The target is a PaaI family thioesterase from Rubrobacter, possibly one domain of the full protein.

Target sequence: MAQEYRTYSPAYCFGCGAENPIGLHLDIEFEEGGVARALFTPQRPHSGYPNMVHGGIVATLLDEVLAQAVYNEREGAVTAKMETTFRRPLEPGETVEVRGWVESIRGRRIVSRGEIRRAEDGALIAEARGVFMSLRGGDTPGQG

Starting antibody Fv: VH: QVQLQQSGTELKKPGASVKISCKATGYTDTSQGTEWIKQRPGHGLEWIGEIIMSNGKTNYNENFKGKATFTANTSSNTVYMQLSSLTSEDSAVYYCARDGKYSPAGYWGQGTLVTVSA VL: DIVMTQSQKFMSTSVGDRVSVTCKASQNIDDELAWYQEKPGQSPKTLIYSASNRFSGVPDRFTGSASGTDFTLTITNVQSEDLAEYFCQQDDRLPVTFGGGTKLEIK

In silico complex, binder last:
Amino acid sequence: MAQEYRTYSPAYCFGCGAENPIGLHLDIEFEEGGVARALFTPQRPHSGYPNMVHGGIVATLLDEVLAQAVYNEREGAVTAKMETTFRRPLEPGETVEVRGWVESIRGRRIVSRGEIRRAEDGALIAEARGVFMSLRGGDTPGQG
Amino acid sequence: QVQLQQSGTELKKPGASVKISCKATGYTDTSQGTEWIKQRPGHGLEWIGEIIMSNGKTNYNENFKGKATFTANTSSNTVYMQLSSLTSEDSAVYYCARDGKYSPAGYWGQGTLVTVSA
Amino acid sequence: DIVMTQSQKFMSTSVGDRVSVTCKASQNIDDELAWYQEKPGQSPKTLIYSASNRFSGVPDRFTGSASGTDFTLTITNVQSEDLAEYFCQQDDRLPVTFGGGTKLEIK
């Protein structure tokens, strides 16, 4: 039987929450091996400089898929550190594929990696490495 | 008390393979990793890689890809490392180490000496 | 790969002394550093994890500390049973890497 993966999506999560009126509303799907994946087409409200998606939005897309991949390995983990590398600018209207996966787990420490690639040509837009820590007792889902 | 028991000393000829076992007893969280480490005199300690028994996830040091292969038997709480195409450079003591809930490599096996000679 | 450097391969000390074993990482590894003790004829044992936390059963005379990429294992009130080789190890990034070791001799 294939492993069942699930998304943790608090209603007001900025990344994937269905009820957040200013959220990104990412629709996270899982591939084999627990890889979190979403397609996203940024719009004008996601802009930084004219005709350029804000780096914070790019970072949020990465944080979300990194956290979703971690959730399926360790519930209740929170982001301790995220390193983001921006490779190419992204324009509103350009659809991207966002992917995240767990690289390693050591004790409470989980390292995940992620990439954003332009759907049209596969060009690497940005990538990230995140360090997540499992909460000790009293775990609170969605803190990541 | 967590204890790791490794299989015994191996004497092999070049070109052969060897499979080393590492069995954990006591309280052990199978969702934590088991690491494999090589020790040769004058070369210090070298990380070979790791496996998480509960989900089969592996990471290999690039220097050992194609040389080492990890497998596990969850029901017996045993992890295995196979070394293929042995050469004299593979002669070493090999350790397994189990990560703890809060610490990496908290528990170490007793080591397995592998000697490769013509 | 992150290189872990233990610049002193050998150190000699006396019972009751204070000794410091040093380890330098080639880049920032946060606090993702462990110390191991390998006594003659025995497998390594974990002393310190996360740079400064003692593993269960480790005497409080063993202390880990960090400053930037410089890490120190300090042994106070050295005992004859502390005769061993001491290794540092980072696991911030794969592959996991070890320092070359420091052999502590007790006079």

The site spans the target's strands and loop from Trp101 to Arg109, along with Glu73, Arg74, Lys81, Glu83 and Arg129. Numbering is sequential along each chain. Antibody residues are marked heavy or light, and all others belong to the target. All structures and outcomes here are computed, and none is confirmed by experiment.

## Design 1

What does heavy K101N + light D92Y do?

Prediction: Predicted affinity falls sharply, and no reliable complex emerges. In the baseline, heavy Lys101 bonds backbone to backbone with Arg108, while light Asp92 forms salt bridges with Arg109 and Arg129. Asparagine could keep a backbone bond, so the lost acid is the likelier cause.

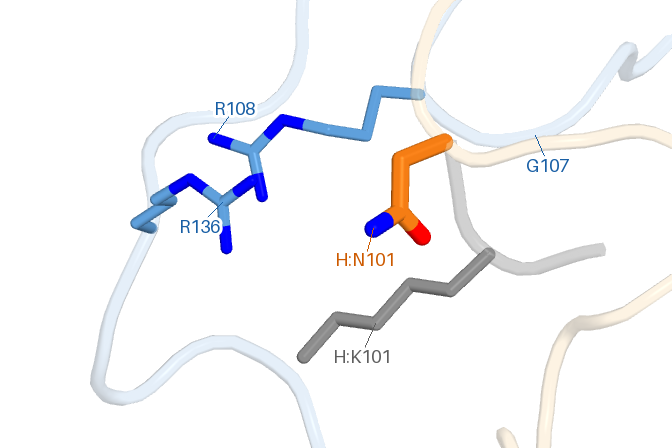
Heavy K101N near target Gly107, Arg108 and Arg136, with the old side chain gray, the new one orange and target residues blue. These views use one predicted model apiece and draw its polar contacts as dashes; the discussion ignores those that don't recur across predictions.

## Design 2

How does heavy G100N + light D92Y fare?

Prediction: The pair is predicted to be severely damaging, leaving the binding mode uncertain. Heavy Gly100 only grazes Gly107 in the baseline. Suspicion again falls on removing light Asp92 from its two arginines, although that substitution is never tested alone.

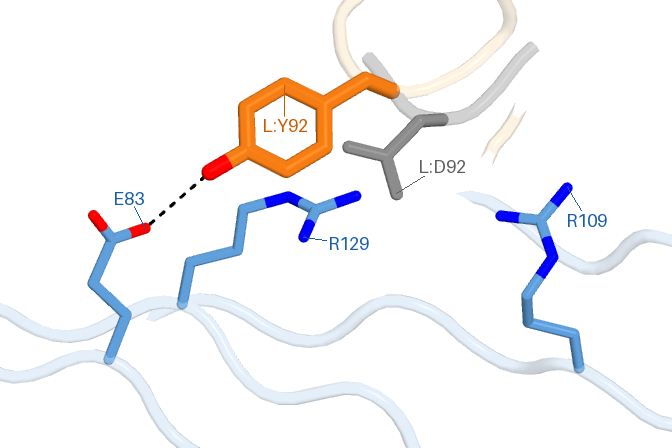
Light D92Y beside target Glu83, Arg109 and Arg129.

## Design 3

What follows from light F55H + R93Y?

Prediction: Predicted affinity falls. Light position 55 makes no lasting contact either way. Light Tyr93 still rests against Arg129, but replaces the arginine's salt bridge to Glu83 with a hydrogen bond, probably a poorer match for that acid.

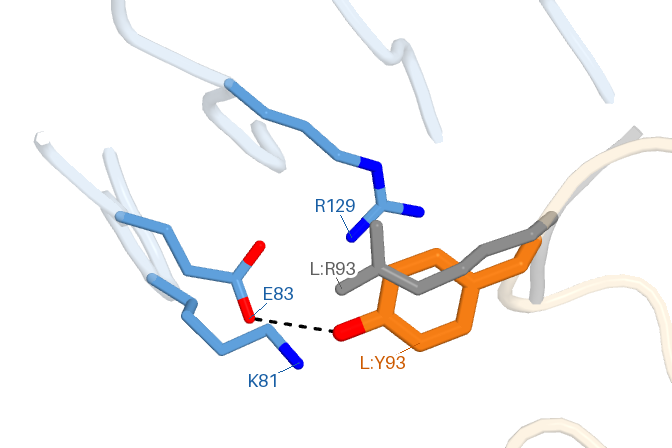
Light R93Y with target Lys81, Glu83 and Arg129.

## Design 4

What is the effect of heavy D99S + light D91L?

Prediction: Predicted affinity rises, and both substitutions enter the baseline. Heavy Ser99 sits against Arg106, which the aspartate only brushes. Light Leu91 preserves the contact with Arg106 and the backbone bond to Arg109.

Elsewhere, heavy Asp29 gains a salt bridge to Arg74 and heavy Gly33 a backbone bond to Ile105, while heavy Ser31 loses its backbone bond to Arg74. The smaller serine may let the heavy chain settle closer, but neither substitution is isolated.

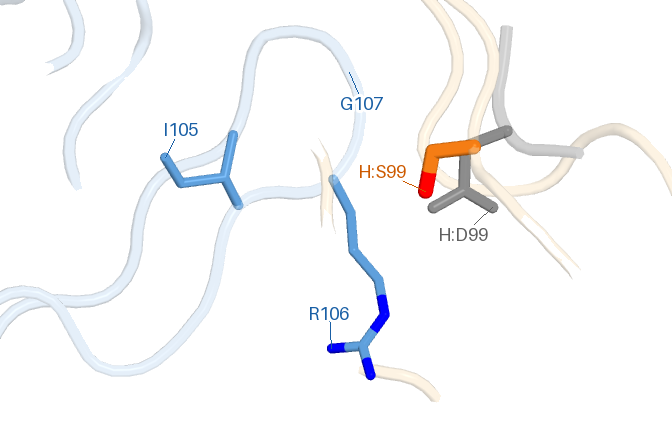
Heavy D99S beside target Ile105, Arg106 and Gly107.

## Design 5

What happens with heavy S103D + P104Q?

Prediction: The pair is predicted to be tolerated, and the baseline stays. Heavy position 103 remains at the fringe of Gly107. Heavy Gln104 trades proline's packing against Arg106 for glancing contact with Arg106 and Arg109, adding no firm interaction.

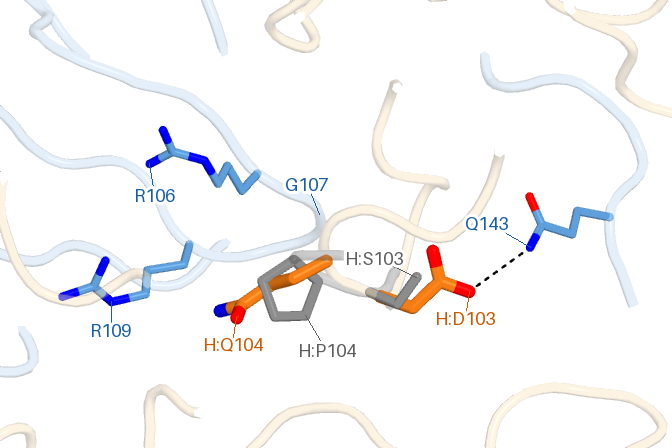
Heavy S103D + P104Q near target Arg106, Gly107 and Arg109.

## Design 6

How does heavy Y102D + P104Q compare with the baseline?

Prediction: It is predicted to be advantageous and is carried forward. Heavy Asp102 lies against Arg108 as the tyrosine does, and heavy Gln104 now packs against Arg109 as well as Arg106. An acid may suit this basic loop despite nearby target Asp139. Comparison with Design 5 points toward heavy Asp102, though it may need the glutamine.

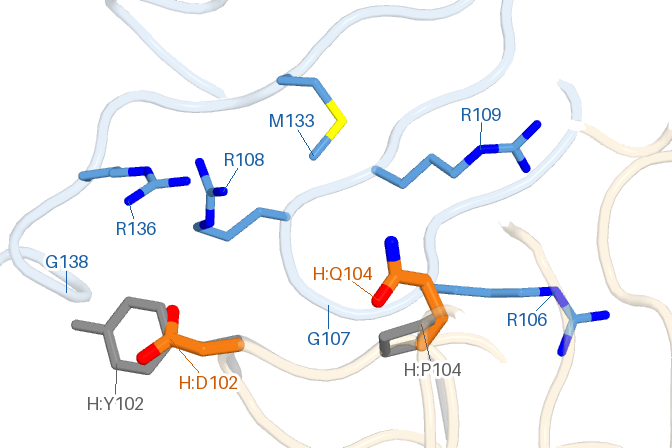
Heavy Y102D + P104Q with target Arg106, Arg108 and Arg109.

## Design 7

What comes of heavy E50R + heavy Q104L + light V96A?

Prediction: Predicted affinity falls steeply, with no dependable structure to inspect. In the baseline, heavy Glu50 pairs with Arg106, heavy Gln104 packs against it and light Val96 grazes it. Reversing the charge plausibly repels this arginine, though the other substitutions may contribute.

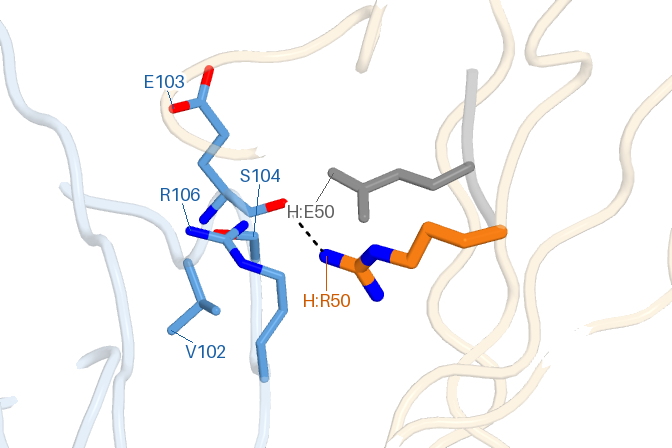
Heavy E50R near target Glu103, Ser104 and Arg106.

## Design 8

What does heavy Y27F + D29N + D102G do?

Prediction: The set is predicted to be damaging. Heavy Asn29 loses the salt bridge to Arg74, and heavy Gly102 gives up most contact with Arg108. Heavy Phe27 newly brushes Pro141 and Gly142, and heavy Gly26 gains a backbone bond to Gly142, apparently too little to compensate.

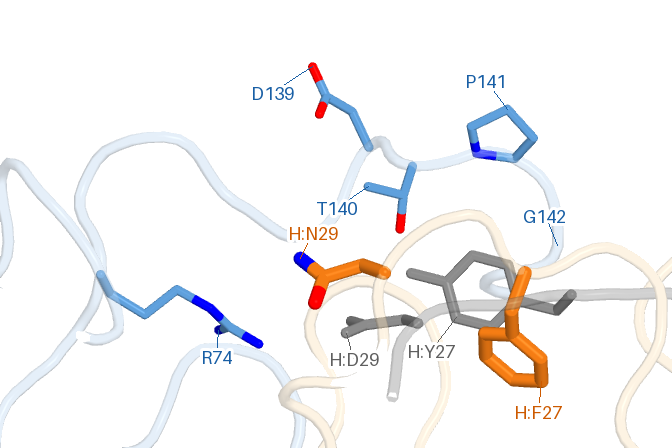
Heavy Y27F + D29N with target Arg74, Pro141 and Gly142.

## Design 9

How does heavy S31Y + heavy E50G + light R93P fare?

Prediction: Predicted affinity falls a long way. Heavy Tyr31 exchanges a hydrogen bond to Arg74 for packing against Glu73. Heavy Gly50 and light Pro93 forfeit the salt bridges to Arg106 and Glu83, respectively, and heavy Asp102 and heavy Gln104 lose some packing. The missing bridges probably explain much of the drop.

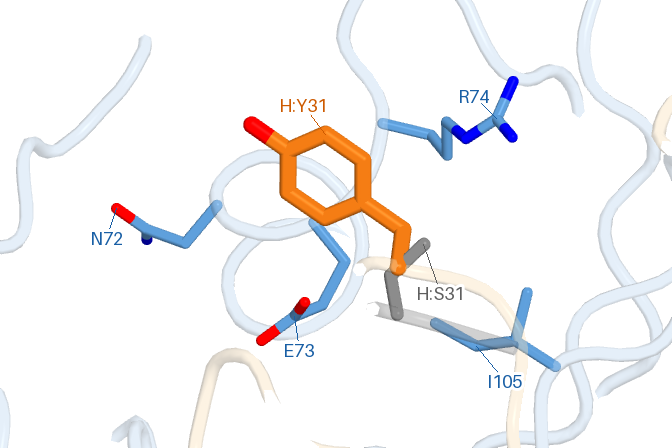
Heavy S31Y beside target Glu73 and Arg74.

## Design 10

What follows from heavy D29T + E50A + I52A?

Prediction: The combination is predicted to be highly damaging, and the antibody cannot be placed reliably. It removes the acids facing Arg74 and Arg106 and trims the side chain lying against Ser104 and Ile105. Every replacement of heavy Glu50 so far accompanies a large loss, always alongside other substitutions.

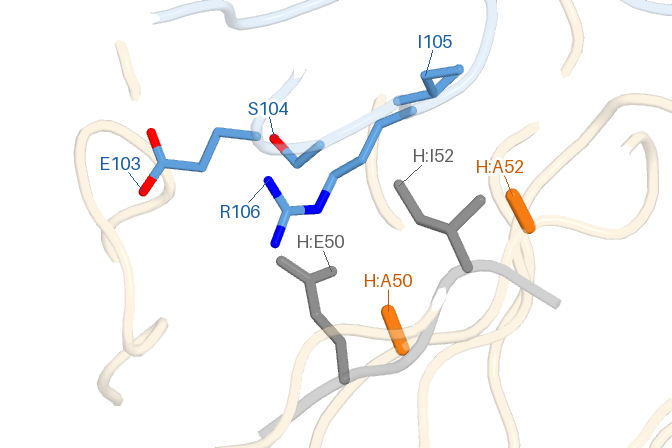
Heavy E50A + I52A near target Ser104, Ile105 and Arg106.

## Design 11

What is the effect of heavy M53L + K57R?

Prediction: Predicted affinity holds about level, so the baseline stands. Heavy position 53 stays out of steady contact. Where lysine only skims the target, heavy Arg57 leans on Trp101 and hydrogen bonds to the Val102 backbone. The contacts do not explain why this brings no clear gain.

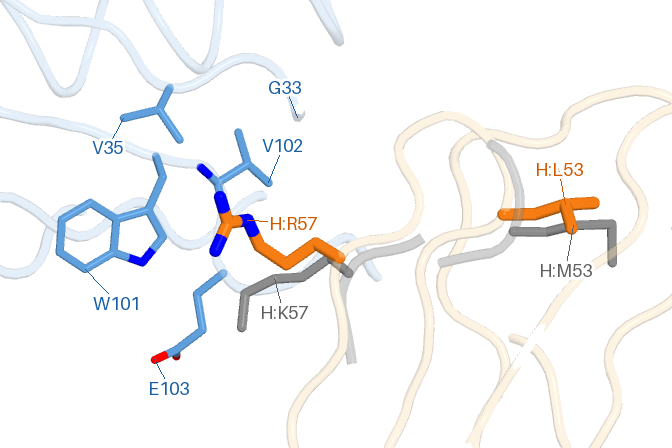
Heavy M53L + K57R with target Trp101, Val102 and Glu103.

## Design 12

What happens with heavy K57R + heavy G106K + light L91D?

Prediction: Predicted affinity rises, and all three join the baseline. Heavy Arg57 again engages Trp101 and Val102. Light Asp91, the starting residue restored, keeps leucine's contacts and adds a salt bridge to Arg106, a plausible source of the gain.

There are apparent costs: heavy Lys106 brings positive charge near target Arg106, and packing is lost between heavy Ile52 and Ile105 and between heavy Asp102 and Arg108. No single substitution can take the credit.

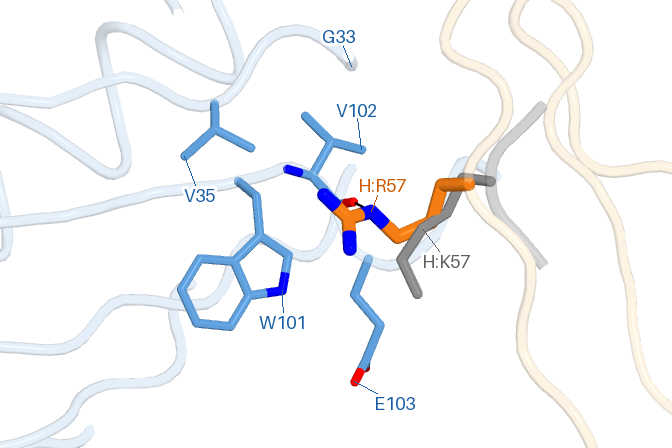
Heavy K57R beside target Trp101, Val102 and Glu103.

## Design 13

What comes of heavy G33R + light D91E?

Prediction: The pair is predicted to be strongly damaging. Heavy Arg33 keeps the backbone bond to Ile105 but presses a like charge against Arg106, which loses its salt bridges to heavy Glu35 and heavy Glu50. Light Glu91 retains a bridge to Arg106 and light Glu32 gains one, but these seem unable to replace the original arrangement.

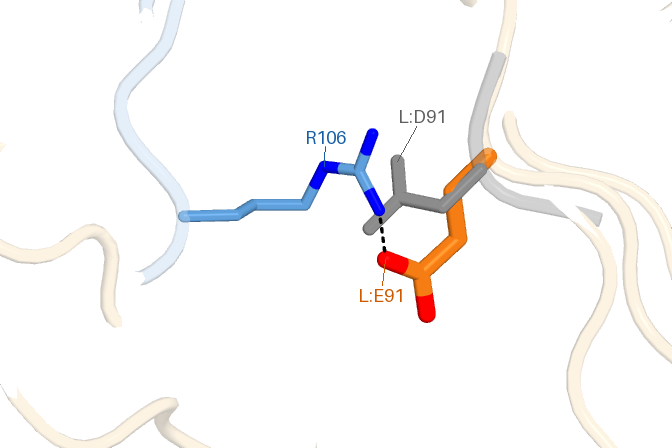
Light D91E with target Arg106.

## Design 14

How does light N28A + E32K fare?

Prediction: It is predicted to be tolerated and is not carried forward. Light position 28 has no stable contact before or after. Light Lys32 still lies against Arg109 but swaps a salt bridge for a like charge. New contacts from heavy Arg57 to target Gly33 and from the light Asp92 backbone to Arg109 may offset this, or the bridge may matter little.

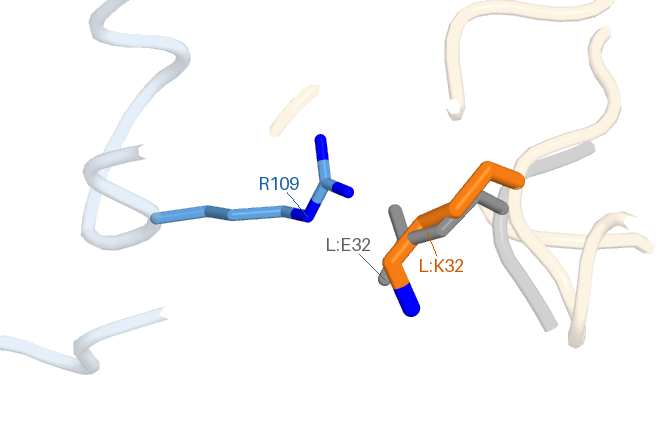
Light E32K beside target Arg109.

## The resulting antibody

Design 12 is the best overall, with predicted affinity far above the start. It carries heavy K57R + D99S + Y102D + P104Q + G106K and the original light chain.

Final sequence: VH: QVQLQQSGTELKKPGASVKISCKATGYTDTSQGTEWIKQRPGHGLEWIGEIIMSNGRTNYNENFKGKATFTANTSSNTVYMQLSSLTSEDSAVYYCARSGKDSQAKYWGQGTLVTVSA VL: DIVMTQSQKFMSTSVGDRVSVTCKASQNIDDELAWYQEKPGQSPKTLIYSASNRFSGVPDRFTGSASGTDFTLTITNVQSEDLAEYFCQQDDRLPVTFGGGTKLEIK

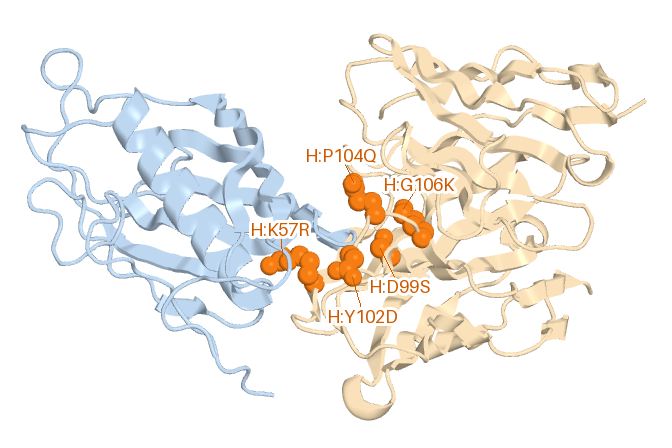
The final complex, with the target pale blue, the antibody pale orange and side chains that differ from the start as orange spheres.

## What this target wants

The predictions favor an acidic pocket around target Arg106, built from heavy Glu35, heavy Glu50 and light Asp91, with neutral, polar heavy Ser99 and heavy Gln104 packed alongside. Around it they favor matched charges: light Asp92 for Arg109 and Arg129, heavy Asp29 for Arg74, and light Arg93 for Glu83. Heavy Asp102 and heavy Arg57 also accompany gains, though all these preferences are inferred from grouped substitutions.

The predictions argue against arginine at heavy positions 33 or 50, tyrosine at light position 92, and removal of those matched charges. Not every salt bridge appears essential, since light position 32 accepts a charge reversal, but the modelled interface fares best with heavy Gly33 kept small and the acids around Arg106 in place.